# Side-chain replacements in an antibody against a Virgibacillus integrase

The starting design was an antibody Fv of 235 residues, modelled against an integrase from Virgibacillus, or possibly one domain of it. All structures and binding changes here were computed, and none was checked by experiment.

Target sequence: MYIEKTKSKGVYYLYLRKYDGRIRYGTKKRTLYAFGRLEKARNNLIEWKNDISKLPEDLKKHGCTRDDLEKWISQTHSKPAGFQNNPLVHM

Starting design: VH: EVQLVESGGGLIQPGGSLRLSCSASEFTVSDYYMTWVRQAPGKGLEWVSIILNTGLTNYADSVKGRFSISRDDSRNTLYLQMNSLRAEDTAVYYCARLLLEPTDDKSIEGLDIWGQGTMVTVSS VL: QSALTQPPSASGSPGQSVTISCTGTRSNNLDGVYVSWYQQHPGKAPKLIISEDDNRPSGVPARFSGSKSGNRASLTVSGLQTEDEADYYCSSVDLVRILIVFGTGTKVTVL

Predicted complex (target, then binder):
Amino acid sequence: MYIEKTKSKGVYYLYLRKYDGRIRYGTKKRTLYAFGRLEKARNNLIEWKNDISKLPEDLKKHGCTRDDLEKWISQTHSKPAGFQNNPLVHM
Amino acid sequence: EVQLVESGGGLIQPGGSLRLSCSASEFTVSDYYMTWVRQAPGKGLEWVSIILNTGLTNYADSVKGRFSISRDDSRNTLYLQMNSLRAEDTAVYYCARLLLEPTDDKSIEGLDIWGQGTMVTVSS
Amino acid sequence: QSALTQPPSASGSPGQSVTISCTGTRSNNLDGVYVSWYQQHPGKAPKLIISEDDNRPSGVPARFSGSKSGNRASLTVSGLQTEDEADYYCSSVDLVRILIVFGTGTKVTVL
């Protein structure tokens, strides 16, 4: 699973995605969680990393760890082109 | 103009306390990450403290437990409470805004607005 | 923690180029991390001149350029002018540890 920044009408939104390589004729993304606008998403990720008890249940059920939060926080202030975060499934 | 102005510096004896103020013009302090950065005479820049727009704070190890960053939203002002001052705290203290804008291929990440600095001298 | 490593000084004649390195440390590795650069004239506050490794904010002369490869960032001042004589600092932001790190600083002298 990986985070992806998507631009819509000049506003960036952050999503947790899963690459579904089972599609025979291409790739399909599945949205596991919608963080909302990028600025709010970044602040929430930082808060949850500092207080894991506030981690939403929807993220817990996907196996989100403190290490995932740290990786995702760093990616929120990196280059915009999909955050260059390609899961091993894409490679 | 978008501006930051520090005040409250001065001469203090070791063990003393000072509170620095940083007034902001033409932007709202609580919308941004705000920082204190200091520079001892003839030395380089040293990060001191940060407050996030959510109110979460952090400090350099050298000042943890002695310094406290805060803000007053009604006065649009950032503060640094400095307690148990030491000679090594002698420096010009700057407040600065950390910009983390969403990317539009030209996003800016950095300390884009700085105050003029206020001098704190801790004489031994 | 540890400051980013910069050479203490660099110099060049007017019209030449000067390149300043900024190297990460074990605790502050720069690989995959944005680096910003600040210019500071004597008695003045620092000014942001490069963000996101190589982005030049509005109003910064085109002779300033930045780059990064792995754990090393570089600032190049081409077409060196007398007003470029200043101290230069690299910096990185770590939102996981919620801190900012500065480099040790480089004094640029125009000969």

Numbering runs sequentially along each chain, and antibody residues are labelled heavy or light.

Heavy Tyr33, Asn53 and Thr54 gathered around Asn43 on a target helix, while heavy CDR-H3 reached target Lys7, Tyr12, Leu38, Arg42 and His77. Light Tyr34 lay along the target loop from His77 to Lys79. Light Leu95 rested against target Arg42 and His77, and light Val96 met target Lys49, Glu70 and Ile73.

## Light Tyr34 to Lys

According to the model, light Tyr34 to Lys likely diminished binding. Lysine still lay along target His77, Ser78 and Lys79, but lost tyrosine's hydrogen bond to the Ser78 backbone. Although light Asp54 gained a salt bridge with target Lys79, a positive charge beside that lysine may have been unwelcome.

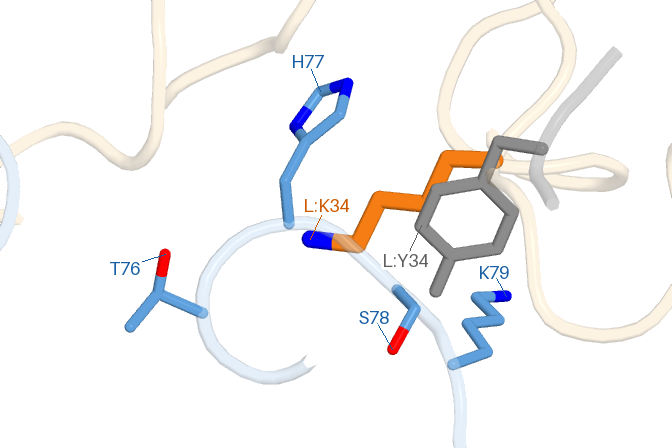
Light Tyr34 to Lys beside target Thr76 to Lys79, with the old side chain gray, the new one orange and target residues blue. Only one of the repeated predictions is pictured each time, with dashes for its possible hydrogen bonds; the discussion ignores those that don't recur across predictions.

## Heavy Tyr33 to Leu, Asp104 to Leu and Glu109 to Asp

Against the best design so far, still the starting one, these replacements lowered predicted affinity. The original side chains had hydrogen-bonded to target Asn43 (heavy Tyr33), paired with Lys7 (heavy Asp104) and hydrogen-bonded to His77 (heavy Glu109). Leucine cannot make such polar contacts, and aspartate has less reach than glutamate. The mutant could not be placed reliably, and no single replacement could be blamed.

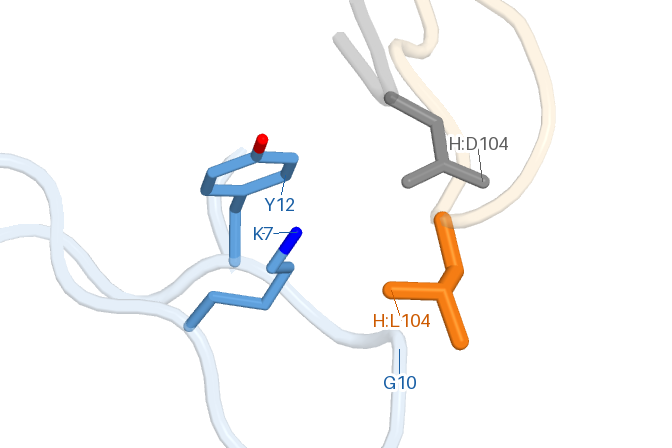
Heavy Asp104 to Leu near target Lys7, Gly10 and Tyr12.

## Heavy Pro102 to Ile

After heavy Pro102 to Ile, the antibody was predicted to bind about as before. Proline had touched target Tyr12 and Leu38, while isoleucine kept only Leu38, suggesting that the Tyr12 contact mattered little. The replacement was not retained.

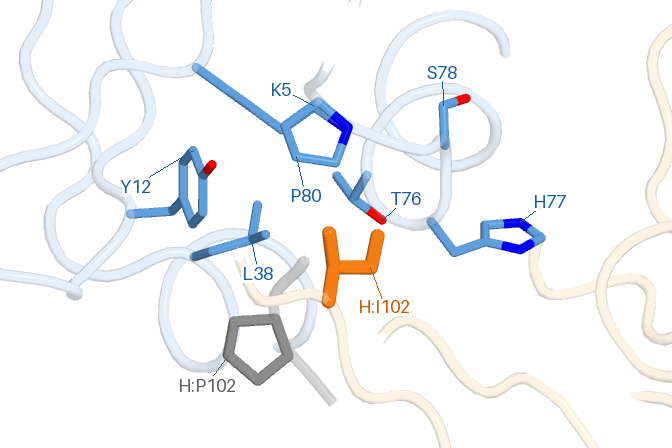
Heavy Pro102 to Ile with target residues including Tyr12 and Leu38.

## Heavy Leu52 to Phe, light Val93 to Thr and Leu95 to Met

This mutant was expected to bind far more weakly than the best design so far. Heavy Leu52 had leaned on target Ile46, light Val93 had grazed His77, and light Leu95 had met Arg42 and His77. The new side chains altered bulk, polarity and flexibility together, and without a dependable structure their effects could not be separated.

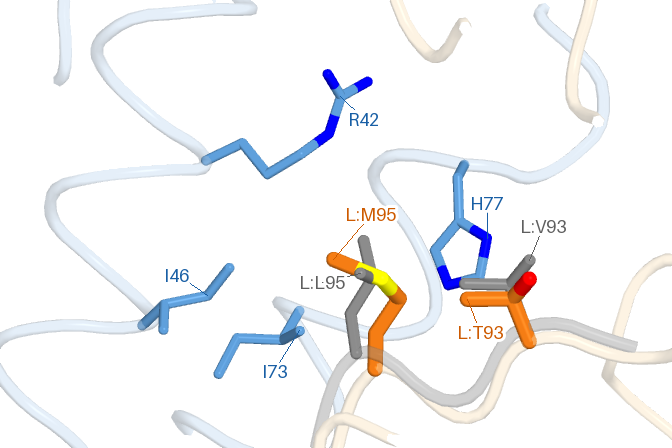
Light Leu95 to Met and Val93 to Thr, laid onto the earlier pose near target Arg42, Ile46, Ile73 and His77.

## Heavy Tyr33 to His

When heavy Tyr33 to His was applied, modelled binding weakened sharply, and the antibody's placement became uncertain. Tyrosine had hydrogen-bonded to target Asn43. Histidine can also form hydrogen bonds, but it is shorter and may have fallen out of reach.

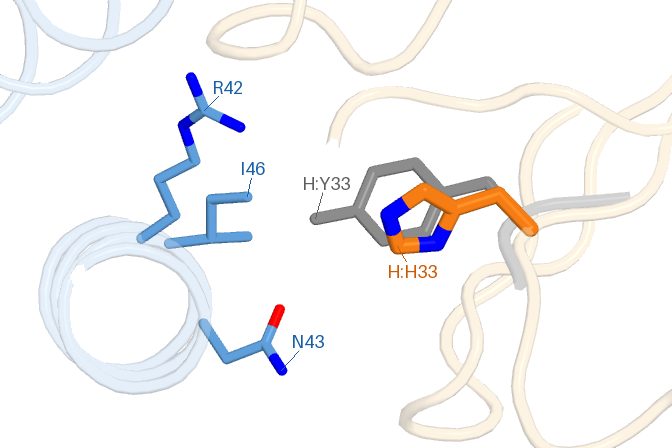
Heavy Tyr33 to His beside target Arg42, Asn43 and Ile46.

## Light Leu95 to Gln

With light Leu95 to Gln, the complex was predicted to form much less readily, and no convincing arrangement emerged. Leucine had nestled against target Arg42 and His77. Both offer flat or aliphatic surfaces despite their polarity, which probably suited leucine better than an amide.

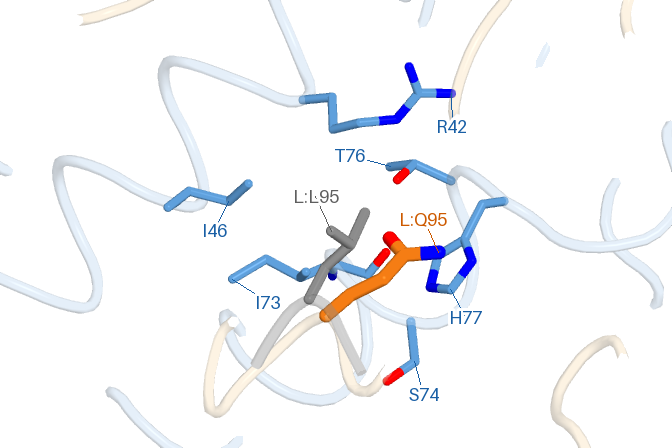
Light Leu95 to Gln, laid onto the earlier pose among target residues including Arg42, Ile46 and His77.

## Light Tyr34 to Leu, Glu52 to Val and Val93 to Ile

The model indicated that these replacements likely enhanced binding, and the mutant became the best design so far. Light Leu34 kept target His77 and Ser78 but gave up Lys79 and the hydrogen bond to Ser78, so that bond was apparently dispensable. Light Val52 met target Lys79, where glutamate had made no lasting contact. Light Ile93 pressed against target His77, which valine had only brushed, and hydrogen-bonded to it through its own backbone. Light Asp54 also gained a salt bridge with target Lys79. Fuller nonpolar cover of this loop may have helped, though no replacement was tested alone.

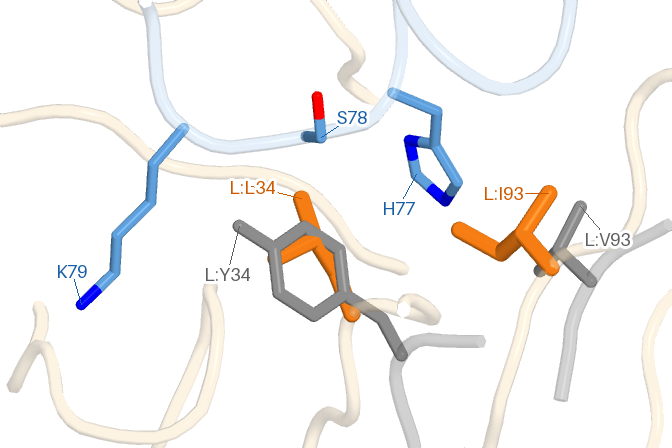
Light Tyr34 to Leu and Val93 to Ile against target His77, Ser78 and Lys79.

## Heavy Leu56 to Glu, Leu100 to Asn and Pro102 to Asp

Relative to the best design so far, these replacements greatly lowered predicted affinity and left the binding geometry unresolved. Heavy Leu56 had skimmed target Ile46 and Asn50, heavy Leu100 had lain against Arg42 with a backbone hydrogen bond to it, and heavy Pro102 had touched Tyr12 and Leu38. Making all three polar plausibly cost hydrophobic contact.

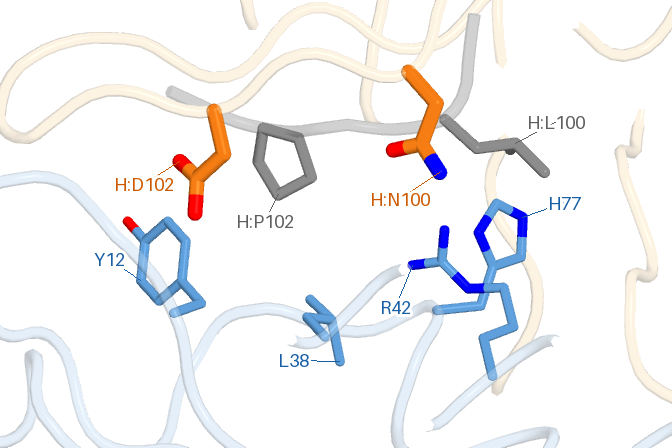
Heavy Pro102 to Asp and Leu100 to Asn, laid onto the earlier pose near target Tyr12, Leu38, Arg42 and His77.

## Light Leu95 to Gln on the updated light chain

After light Leu95 to Gln, the antibody was again predicted to bind far more loosely, with no trustworthy placement. Leucine had still rested on target Arg42 and His77, and the changes nearby evidently had not relaxed the preference for a nonpolar side chain.

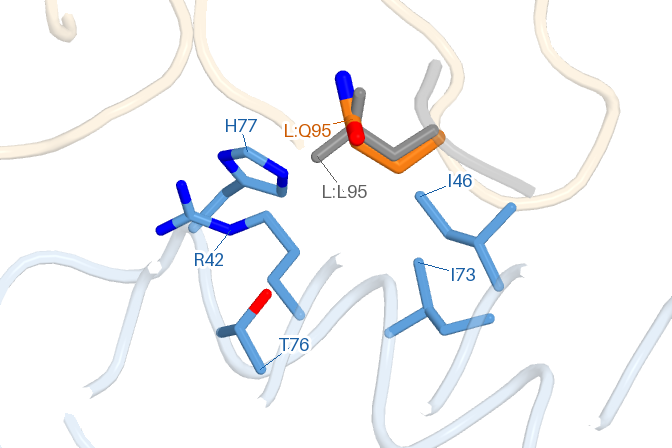
Light Leu95 to Gln near target Arg42, Ile46, Ile73, Thr76 and His77.

## Heavy Leu100 to Asp

The heavy Leu100 to Asp mutant was expected to bind much more weakly than the best design so far. Leucine had lain against target Arg42, so a salt bridge might have seemed possible, but no reliable complex emerged. Losing nonpolar contact and adding negative charge near target Glu39 may have outweighed any attraction.

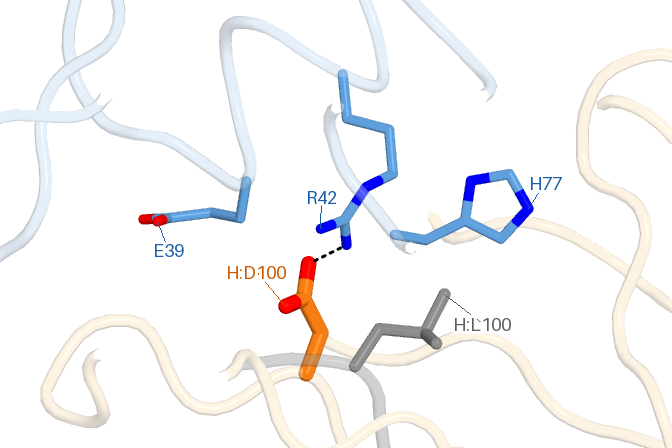
Heavy Leu100 to Asp near target Glu39, Arg42 and His77.

## Heavy Glu101 to Ile, Pro102 to Gly and Lys106 to Thr

When these replacements were applied, modelled binding stayed about level, and they were not kept. Heavy Glu101 had sat against the like-charged target Glu39. Isoleucine removed that pairing and made a backbone hydrogen bond to target Arg42, while heavy Leu100 lost its own. Heavy Gly102 only grazed proline's former partners, target Tyr12 and Leu38, and heavy position 106 made no steady contact either way. Heavy Asp105 gained contact with target Gly10. Gains and losses perhaps cancelled.

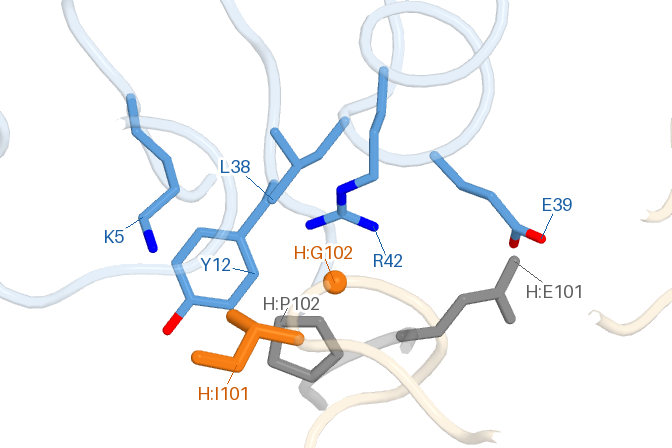
Heavy Glu101 to Ile and Pro102 to Gly near target Lys5, Tyr12, Leu38, Glu39 and Arg42.

## Heavy Thr54 to Val, Glu109 to Leu and light Leu34 to Glu

With these replacements, the complex was predicted to form far less readily. Heavy Thr54 had touched target Asn43, heavy Glu109 had hydrogen-bonded to His77, and light Leu34 had covered His77 and Ser78. Two polar groups were removed and a charge replaced a nonpolar contact, but the structure was too uncertain to show which mattered.

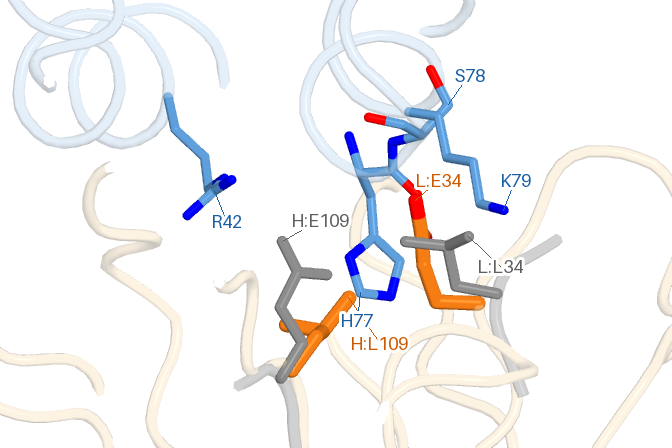
Light Leu34 to Glu and heavy Glu109 to Leu, laid onto the earlier pose near target Arg42, His77, Ser78 and Lys79.

## Heavy Asn53 to Thr, Glu101 to Ile and Pro102 to Gly

By the model's account, these replacements likely enhanced binding, giving a new best design so far. Heavy Thr53 kept asparagine's hydrogen bond to target Asn43 but dropped the one to Glu39. Heavy Ile101 again removed the like-charge pairing and took over the backbone bond to target Arg42 from heavy Leu100, and this time it also reached His77. Heavy Gly102 made only faint contact with target Tyr12 and Leu38.

The earlier mutant with heavy Ile101 and Gly102 had been neutral. This one added heavy Thr53 and kept heavy Lys106, so either difference could have contributed.

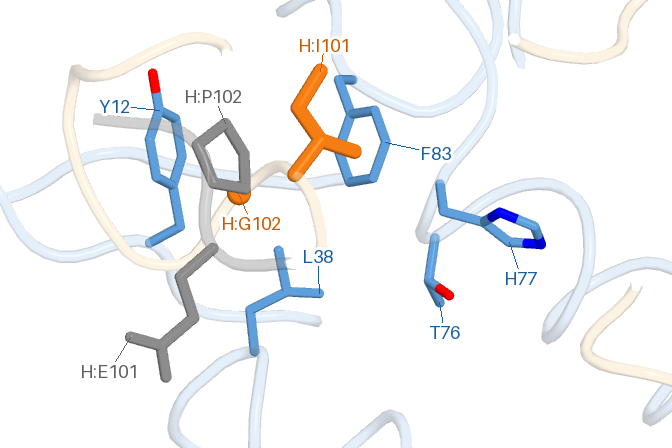
Heavy Glu101 to Ile and Pro102 to Gly, with the old antibody laid onto the new pose near target Tyr12, Leu38, Thr76, His77 and Phe83.

## Heavy Glu109 to Pro

With the best design so far as the baseline, heavy Glu109 to Pro raised predicted affinity and was kept. Proline gave up glutamate's hydrogen bond to target His77 and scarcely touched that residue. However, heavy Leu100 now met target His77, while heavy Ile101 gained a backbone hydrogen bond to His77 and contact with Pro80. Light Leu34 lost a contact with target Lys79, and light Ile98 one with Ile46. Proline restricts the backbone, so it may have helped indirectly by shaping CDR-H3.

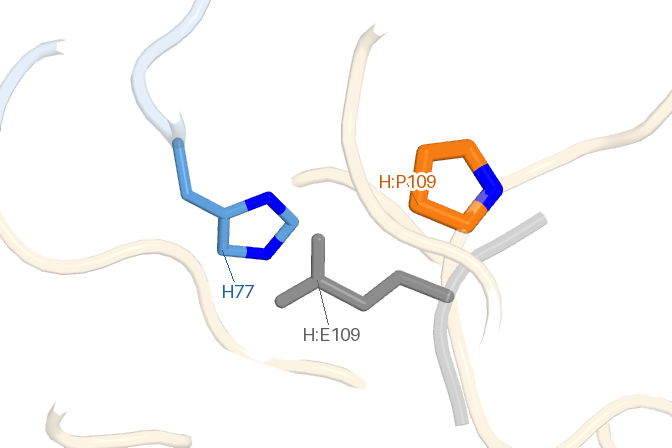
Heavy Glu109 to Pro beside target His77.

## Heavy Leu52 to Tyr, Thr54 to Met and light Val96 to Gln

After these replacements, the antibody was predicted to bind far more loosely, and they were set aside. Heavy Leu52 had brushed target Ile46, and heavy Thr54 had touched Asn43. Light Val96 had rested on target Glu70 and Ile73, with a backbone hydrogen bond to Lys49. Every new side chain was larger, so crowding was possible, but there was no dependable structure to confirm it.

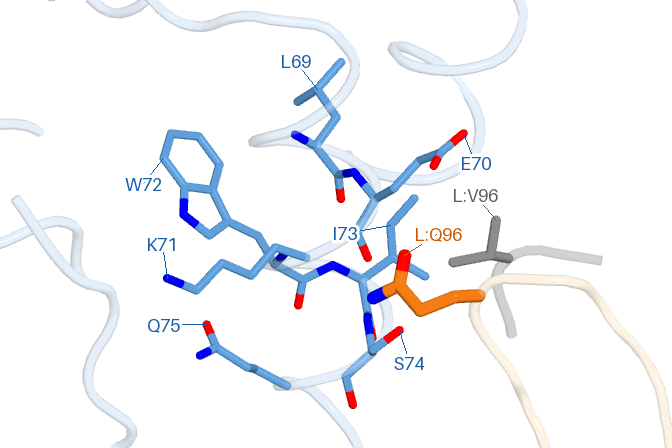
Light Val96 to Gln, laid onto the earlier pose beside target Leu69 to Gln75.

## The final design and the target's preferences

The best design overall carried heavy Asn53 to Thr, Glu101 to Ile, Pro102 to Gly and Glu109 to Pro, with light Tyr34 to Leu, Glu52 to Val and Val93 to Ile. It was predicted to bind far better than the start, and its interface was modelled with confidence.

Final design: VH: EVQLVESGGGLIQPGGSLRLSCSASEFTVSDYYMTWVRQAPGKGLEWVSIILTTGLTNYADSVKGRFSISRDDSRNTLYLQMNSLRAEDTAVYYCARLLLIGTDDKSIPGLDIWGQGTMVTVSS VL: QSALTQPPSASGSPGQSVTISCTGTRSNNLDGVLVSWYQQHPGKAPKLIISVDDNRPSGVPARFSGSKSGNRASLTVSGLQTEDEADYYCSSIDLVRILIVFGTGTKVTVL

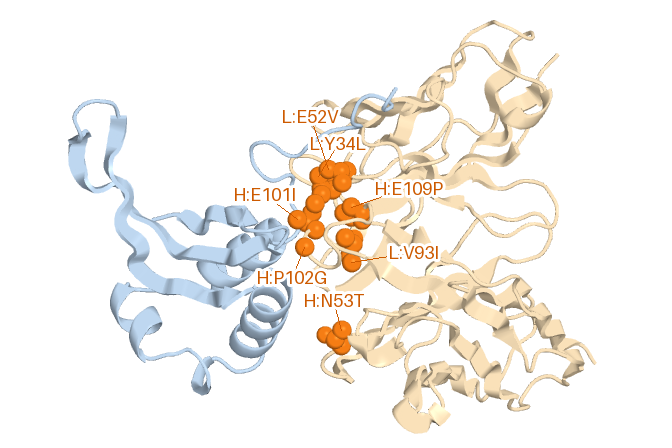
The whole final complex, with the target pale blue, the antibody pale orange and side chains that differ from the start as orange spheres.

The predictions favored aliphatic side chains around target Arg42 and His77, supplied by heavy Leu100 and Ile101 and light Leu34, Ile93 and Leu95. At target Asn43 they favored hydrogen-bonding partners, namely heavy Tyr33 and Thr53. Light Val52 and Asp54 gave target Lys79 both nonpolar contact and an opposite charge, while light Val96 covered target Glu70 and Ile73, although these were never tested singly. Heavy position 109 did well with proline, and heavy position 102 tolerated isoleucine or glycine.

The clearest changes to avoid, by these predictions, were histidine at heavy 33, aspartate at heavy 100, glutamine at light 95 and, less severely, lysine at light 34. Even beside the target's charged residues, the model often preferred a well-fitting nonpolar side chain.